User: The target is D-alanyl carrier protein from Bacillota: MKDKVLEIFIEVTGNDEIAEDFDLDLFEAGLLDSLAIIEVLIQIEEKLGIKLQPTDLEREDMSTVNKLAAFLETR

The starting binder is a nanobody: QVQLQESGGGLVQAGGSLRLSCKASGITLSDYDVTWYRQAPGKERELVALIYTTGGTETVDSVKGRFTISRDNVQNTVYLEMNNLKPEDTAVYYCNALRLETLKEYWGQGTQVTVSS

Predicted structure:
Amino acid sequence: MKDKVLEIFIEVTGNDEIAEDFDLDLFEAGLLDSLAIIEVLIQIEEKLGIKLQPTDLEREDMSTVNKLAAFLETR
Amino acid sequence: QVQLQESGGGLVQAGGSLRLSCKASGITLSDYDVTWYRQAPGKERELVALIYTTGGTETVDSVKGRFTISRDNVQNTVYLEMNNLKPEDTAVYYCNALRLETLKEYWGQGTQVTVSS
């Protein structure tokens, strides 16, 4: 799960430094804006078959590779 | 109660122009990133344009140079100016407000745009 989430975040943000710290807060780093969130949710459905809307998550659930991976594993 | 109300749709000839409005009540739209989406019959909903709370904008390549998104915070309204319209622009257009700090999201009911050849 973590490797898929990492791939999605790198593809959407264009930032591969995310691979160096799976606890990097991507909102605080300025890497997740509204467009990026929309693209991440699209990629989750395409790659993982899990359909999500922003209201299905809290901001913290998307904030790091580790947290989003943990959220998706409960699905 | 929060409401987003789209207006300004209609029937227009190819090459024509329309301005869509998304007027909000129950929220202060300047706190929200606002996105226009469209959905043509038998197709998935697609992003068309986005305006950030900071005033920055994004538009998809298929409408770049033809569509312009703007906001009027005094009127609590976001606009989509559509110029040089093409039959492939025919769709129901929806506005969406998303607050990045909370991931709260609101949708309008949509307004039909029909571009005839």
């Amino acid at each position: 799960m973590k490797d898929k989430v990492l791939e999605i975040f790198i593809e959407v943000t264009g930032n591969d430094e995310i691979a160096e710290d799976f606890d990097l807060d991507l909102f605080e780093a300025g890497l997740l804006d509204s467009l990026a969130i929309i693209e991440v949710l699209i990629q989750i459905e395409e790659k993982l078959g899990i359909k999500l809307q922003p209201t299905d998550l809290e901001r913290e659930d998307m904030s790091t590779v580790n947290k989003l991976a943990a959220f998706l594993e409960t699905r | 109660q929060v409401q987003l109300q789209e207006s300004g749709g209609g029937l227009v000839q190819a090459g024509g122009s329309l301005r869509l409005s998304c007027k909000a009540s129950g929220i202060t739209l300047s706190d929200y990133d606002v996105t226009w989406y469209r959905q043509a019959p038998g197709k998935e909903r697609e992003l068309v344009a986005l305006i950030y709370t900071t005033g920055g904008t994004e538009t998809v390549d298929s409408v770049k140079g033809r569509f312009t998104i703007s906001r009027d915070n005094v009127q609590n309204t976001v606009y989509l100016e559509m110029n040089n319209l093409k039959p492939e622009d025919t769709a129901v257009y929806y506005c969406n407000a998303l607050r990045l700090e909370t991931l709260k999201e609101y949708w309008g009911q949509g307004t039909q745009v029909t571009v005839s050849s």

Where do they meet?

Advisor: The site spans the target's helical residues F27, S34, L35, I37 and R59, and its loop residues D33, P54 and L57. The binder's CDR1 and CDR2 gather around target D33 to L35, while CDR3 lays L98, L100 and L103 across the site. Numbering is sequential along each chain, not an antibody scheme. All structures and binding effects here are computed, not measured.

User: Which way does binding move with D to W at position 33 and L to M at position 100?

Advisor: Sharply downward, in the prediction. Binder D33 hydrogen-bonds to target S34, and binder L100 rests against target F27, D33 and I37. The variant has no reliable pose, and neither substitution can be blamed alone. The starting design remains the reference, the best so far.

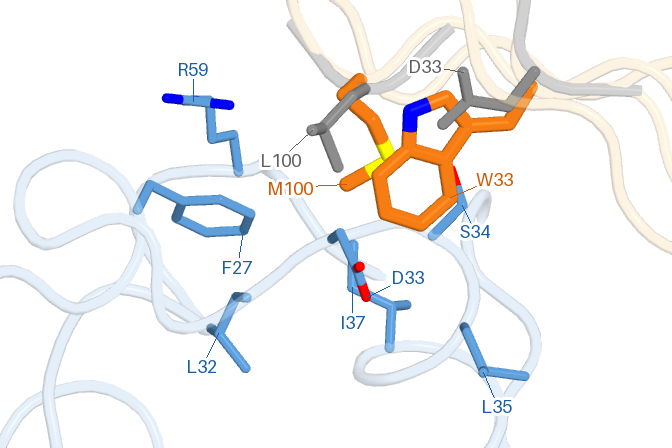
D to W at position 33 and L to M at position 100, with old side chains gray, new ones orange, and target residues including F27, S34 and I37 blue. Each close-up shows one of several predicted models, with close polar atoms joined by dashes; the discussion ignores those that don't recur across predictions.

User: Do T to V at position 35 and L to I at position 100 make the binder stickier?

Advisor: Yes, it is predicted to be stickier, and becomes the reference. Binder V35 still grazes target I38, and I100 keeps leucine's contacts, including a backbone hydrogen bond to target R59. Binder L103 gains contact with target M62, so subtle repacking may explain the gain.

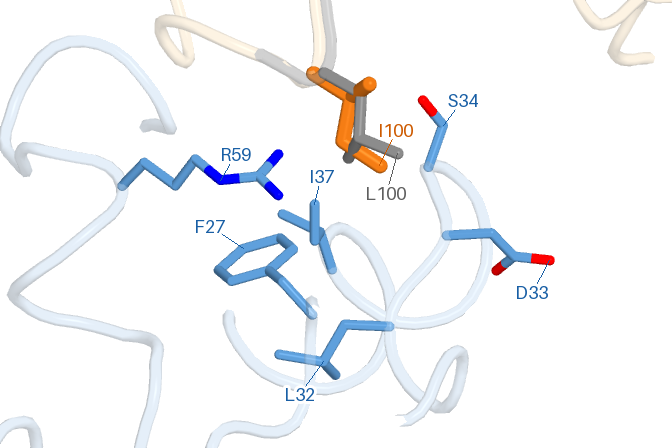
L to I at position 100, beside target F27, I37 and R59.

User: What do L to I at position 50 and L to E at position 103 do to the interaction?

Advisor: They are predicted to loosen it greatly, leaving no dependable pose. Binder L50 lies against target S34 and L35, and binder L103 against target P54, L57, E58, R59 and M62. A carboxylate may be costly in that partly nonpolar patch, though its effect is not isolated.

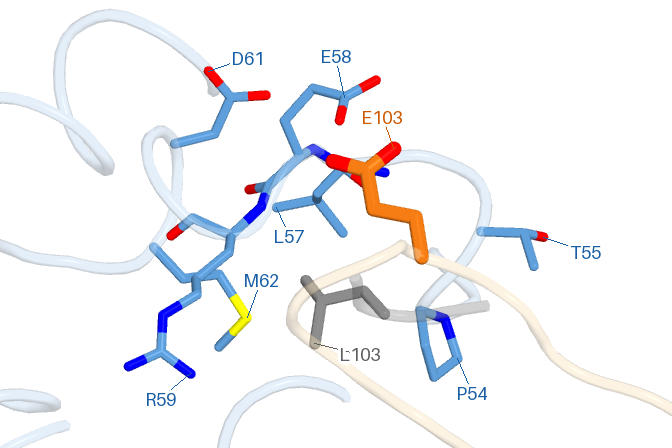
L to E at position 103, near target P54, L57 and M62.

User: Is L to V at position 103 likely to reinforce the interaction?

Advisor: No, it is expected to undermine it badly. Valine stays hydrophobic but is shorter, and may not reach all of leucine's partners in this arrangement. No trustworthy pose emerges to confirm that.

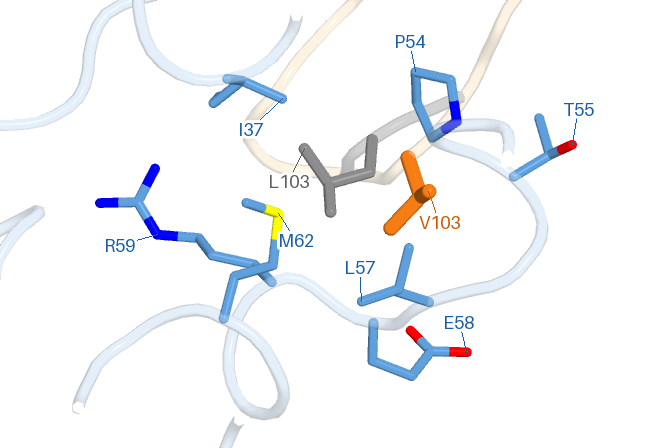
L to V at position 103, with target P54, R59 and M62.

User: With E to M at position 105, would the complex be more or less stable?

Advisor: Much less stable, as modelled. Binder E105 sits against the target's loop at P54 and T55. Methionine removes the charge there and the binder's placement becomes uncertain, but the contacts do not explain why.

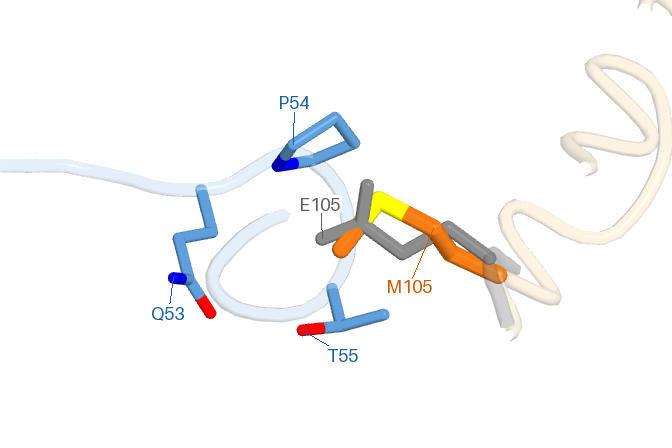
E to M at position 105, beside target Q53, P54 and T55.

User: In which direction do K to Y at position 104 and E to M at position 105 take binding?

Advisor: Predicted binding deteriorates greatly. The pose shifts: binder Y104 meets target P54 and T55, where lysine only brushed T55, and binder M105 moves onto target I38 and L41. Meanwhile binder Y52 loses its hydrogen bond to target D33, and binder L50 leaves target S34. The new contacts apparently fail to compensate.

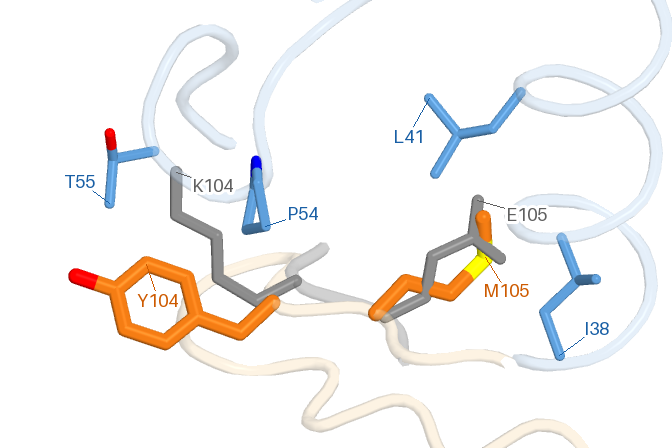
K to Y at position 104 and E to M at position 105, with target I38, L41, P54 and T55.

User: Does D to S at position 33 make the binder stickier?

Advisor: No, it is computed to be far less sticky, with no settled pose. Binder D33 both touches and hydrogen-bonds to target S34, and a shorter, neutral serine is plausibly a poorer partner.

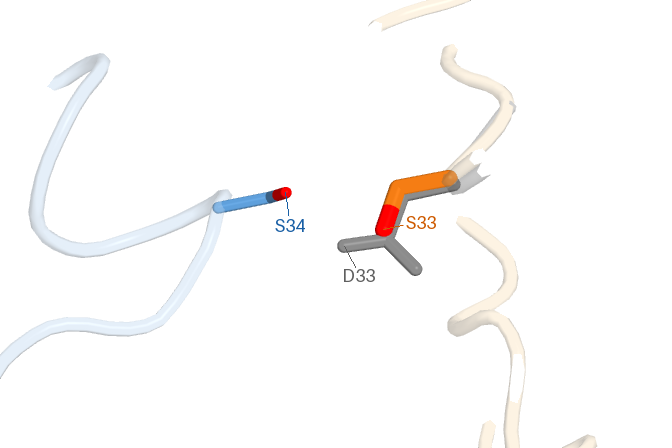
D to S at position 33, next to target S34.

User: What does I to K at position 100 do to the interaction?

Advisor: It loosens the modelled interaction. Isoleucine fits against target F27, D33 and I37, whereas lysine only skims them and loses the backbone hydrogen bond to target R59. This largely nonpolar surface probably suits a compact hydrocarbon better than a flexible, charged chain.

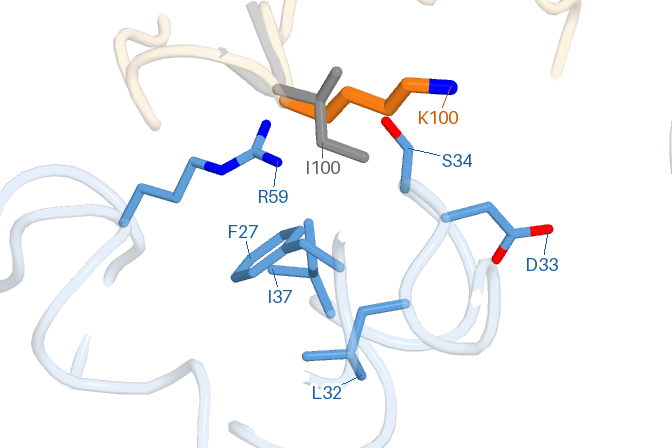
I to K at position 100, near target F27, D33, I37 and R59.

User: Are L to V at position 103 and K to Y at position 104 likely to reinforce the interaction?

Advisor: No, the prediction has it severely undermined, without a credible pose. Binder K104 hardly reaches target T55, and an aromatic ring there evidently does not make up for shortening the well-packed L103.

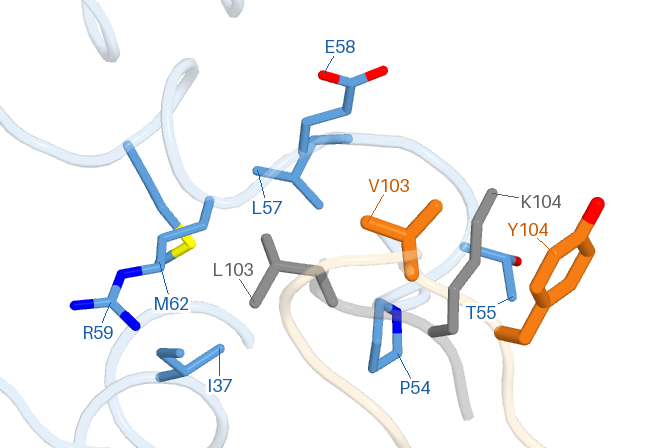
L to V at position 103 and K to Y at position 104, with target T55, E58 and M62.

User: Would L to G at position 103 make the complex more or less stable?

Advisor: Far less stable, by prediction, and the binder cannot be placed with confidence. Glycine removes the side chain spanning target P54 to M62. Its flexibility may also disturb this position's backbone hydrogen bond with target T55.

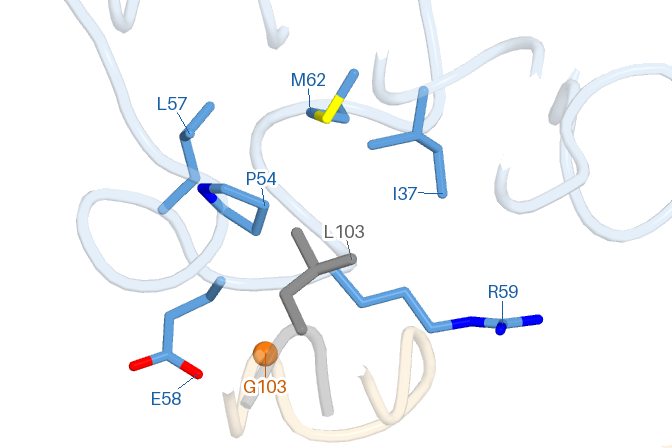
L to G at position 103, near target P54, L57 and M62.

User: Which way does binding go with L to V at position 103 and E to M at position 105?

Advisor: Upward: predicted binding improves, and this variant becomes the reference. The pose shifts, with binder V103 trading target P54 and L57 for F27 and I37, and binder M105 leaving the loop for target I38 and L41. Binder V35 now meets target L35, Y37 meets target I38, and R45 forms a salt bridge with target E46, although Y52 lets go of target D33.

Each substitution alone fares far worse, so they appear to cooperate. Methionine may favor a pose against the hydrophobic helix that valine fits better than leucine does.

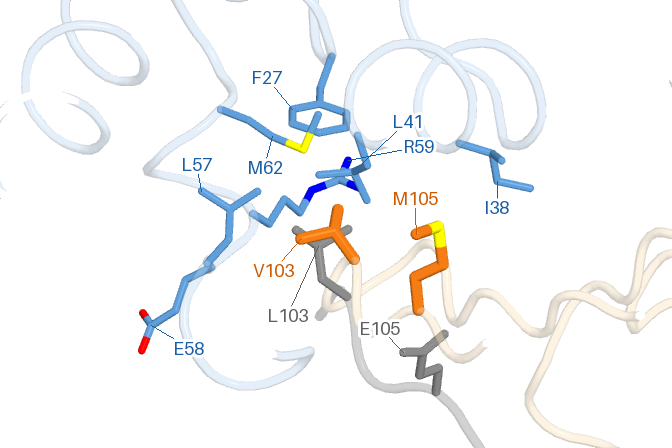
L to V at position 103 and E to M at position 105, with target F27, I38, L41 and M62.

User: Does N to Y at position 96 make the binder stickier?

Advisor: No, much less sticky in the model. Tyrosine keeps asparagine's contact with target I38 and adds I42, but binder W107 loses target I42 and binder V103 loses target F27. Despite gains elsewhere, including a hydrogen bond from binder Y37 to target E39, the bulky ring seems to displace more useful packing.

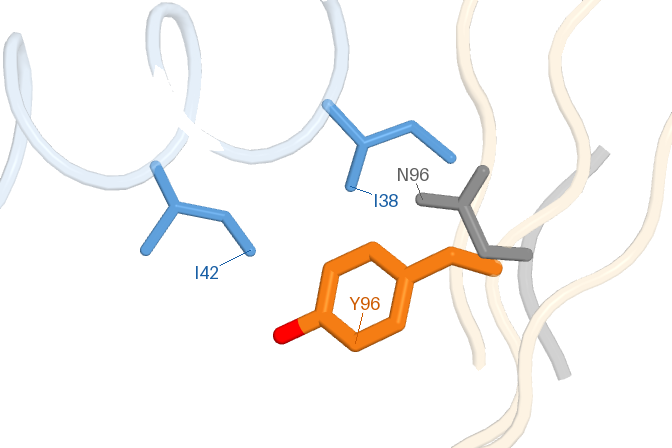
N to Y at position 96, beside target I38 and I42.

User: What do V to L at position 103 and M to S at position 105 do to the interaction?

Advisor: They are expected to loosen it considerably. In a shifted pose, binder L103 lacks valine's contacts with target F27 and I37, and small, polar S105 gives up target I38 and L41. The salt bridge disappears, and binder E44 approaches the like-charged target E45. This fits the idea that V103 and M105 hold the pose together.

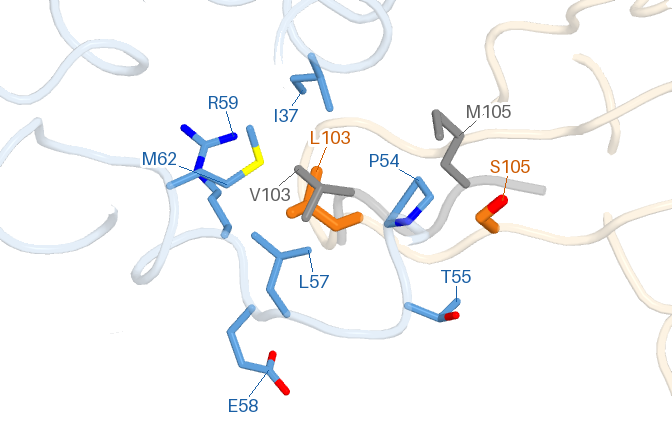
V to L at position 103 and M to S at position 105, with target P54, T55, L57 and M62.

User: Are D to S at position 33 and E to D at position 101 likely to reinforce the interaction?

Advisor: No, they are predicted to undermine it heavily. Binder S33 keeps the hydrogen bond to target S34 but loses the packing, and binder V35 slips off target L35. Binder position 101 scarcely touches target R59 either way. Serine is the likelier cause, given its earlier result alone.

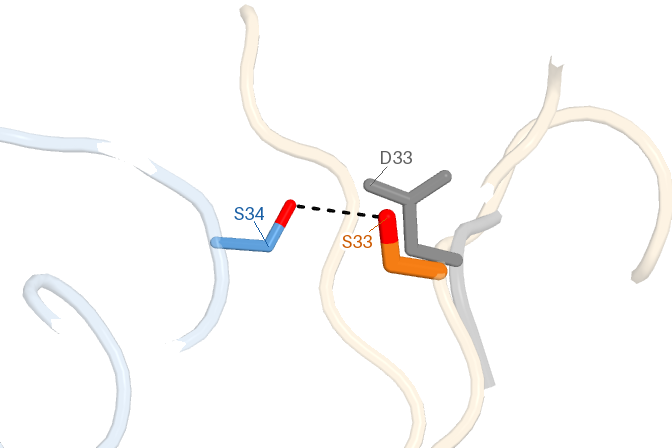
D to S at position 33, shown with target S34.

User: If K to Y at position 104 goes in now, is the complex more or less stable?

Advisor: More stable, as computed, making this the new reference. Lysine only brushes the target's loop, whereas tyrosine lies against target T55 and E58 and hydrogen-bonds to E58. Binder T102 also gains a backbone hydrogen bond with target R59. Both earlier variants with this tyrosine fare poorly, so its value probably depends on having V103 and M105 together.

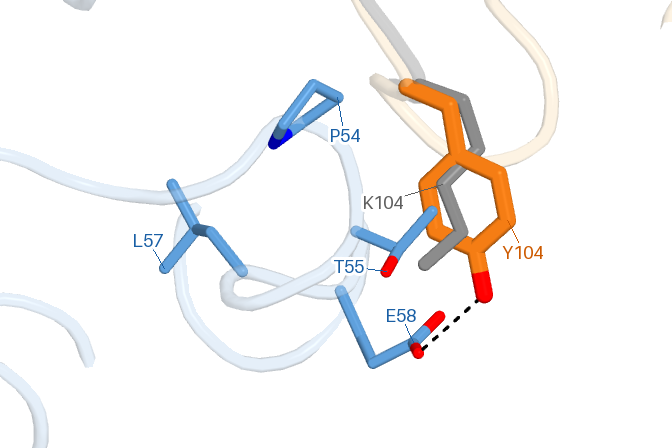
K to Y at position 104, beside target T55 and E58.

User: In which direction does T to H at position 102 move binding?

Advisor: Predicted binding falls steeply, and no clear pose remains. Binder T102 bonds to target R59 through its backbone, so side-chain contacts do not explain the loss. Threonine may help shape the CDR3 turn in a way histidine cannot.

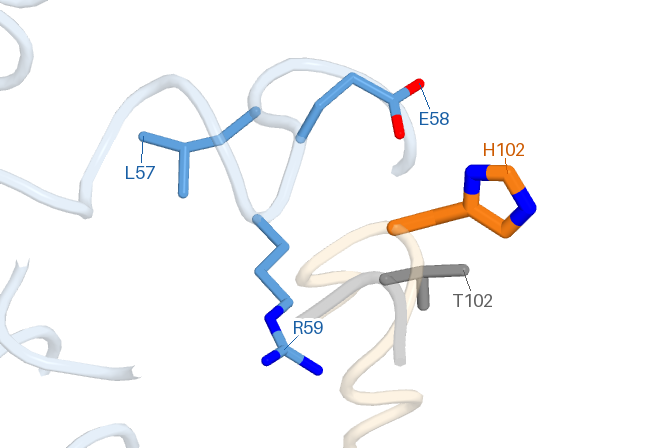
T to H at position 102, near target L57, E58 and R59.

User: Does L to G at position 98 make the binder stickier?

Advisor: No, it is expected to be far less sticky. Binder L98 covers target S34, I37 and I38 in the middle of the site. Glycine would probably leave a cavity and a floppier loop, though the variant's pose is too uncertain to show this.

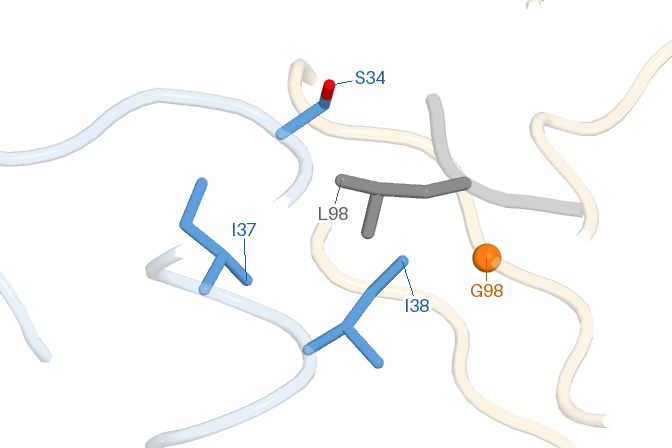
L to G at position 98, with target S34, I37 and I38.

User: What does Y to V at position 104 do to the interaction?

Advisor: It greatly loosens the computed interaction, with no convincing placement. Valine has neither the ring that covers target T55 and E58 nor the hydroxyl for hydrogen bonding, suggesting that hydrophobicity alone is not enough here.

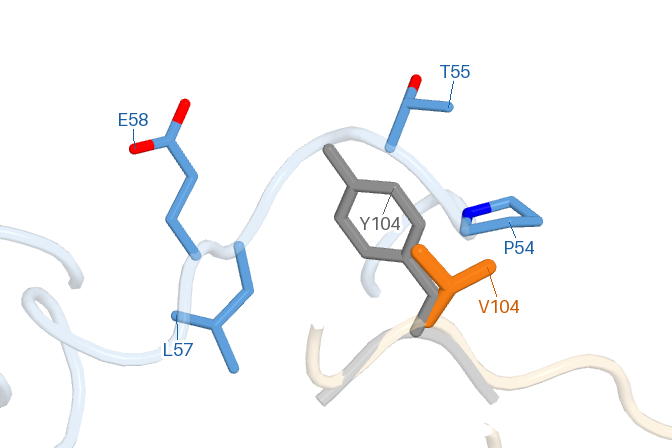
Y to V at position 104, near target T55 and E58.

User: Are D to N at position 33 and L to W at position 50 likely to reinforce the interaction?

Advisor: No, the modelled interaction is strongly undermined and the pose unresolved. Asparagine removes the charge facing target S34, while tryptophan may crowd the spot where leucine meets target L35. Either or both could be responsible.

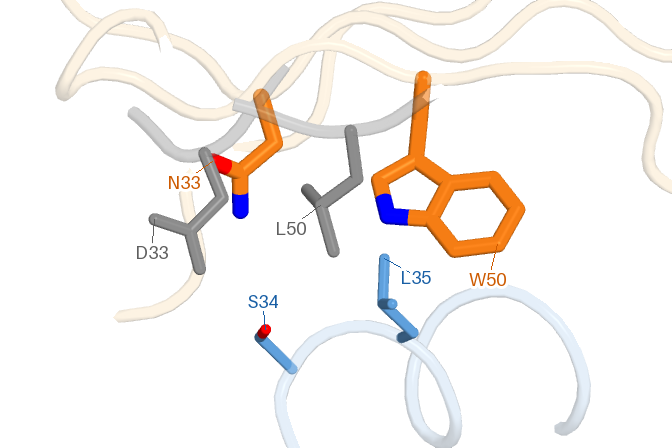
D to N at position 33 and L to W at position 50, beside target S34 and L35.

User: Which design comes out best, and what does this target want from a binder?

Advisor: The best carries T to V at position 35, L to I at position 100, L to V at position 103, K to Y at position 104 and E to M at position 105. It is predicted to bind far better than the start, with a confidently modelled interface.

Its sequence is: QVQLQESGGGLVQAGGSLRLSCKASGITLSDYDVVWYRQAPGKERELVALIYTTGGTETVDSVKGRFTISRDNVQNTVYLEMNNLKPEDTAVYYCNALRIETVYMYWGQGTQVTVSS

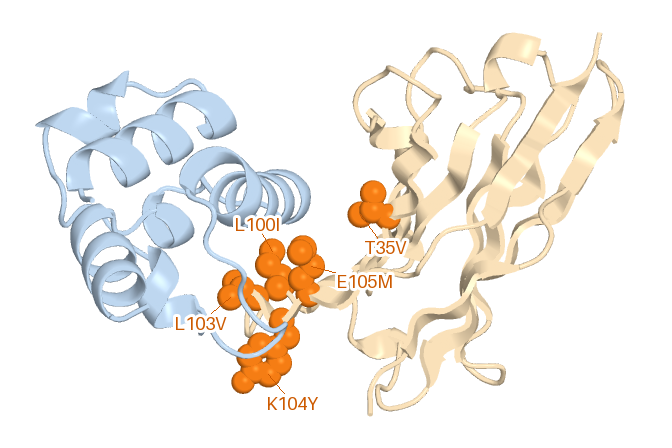
The whole final complex, with the target pale blue, the binder pale orange and side chains that differ from the start as orange spheres.

The predictions favor a hydrophobic CDR3 face, with binder L98, I100, V103 and M105 covering target F27, I37, I38, L41 and M62, and with V103 and M105 introduced as a pair. Around it, binder V35, L47 and L50 surround target L35, while framework Y37 and W107 meet target I38 and I42. At the polar edges, they favor aspartate at binder position 33 for target S34, tyrosine at 104 for target E58, and a turn at 100 to 102 whose backbone bonds to target R59.

They disfavor lysine at binder position 100, glycine at 98 or 103, serine at 33, valine at 104, and the larger rings tried at 96 and 102. They also suggest judging each substitution in its context, since one that weakens predicted binding alone can help when a neighbor changes with it.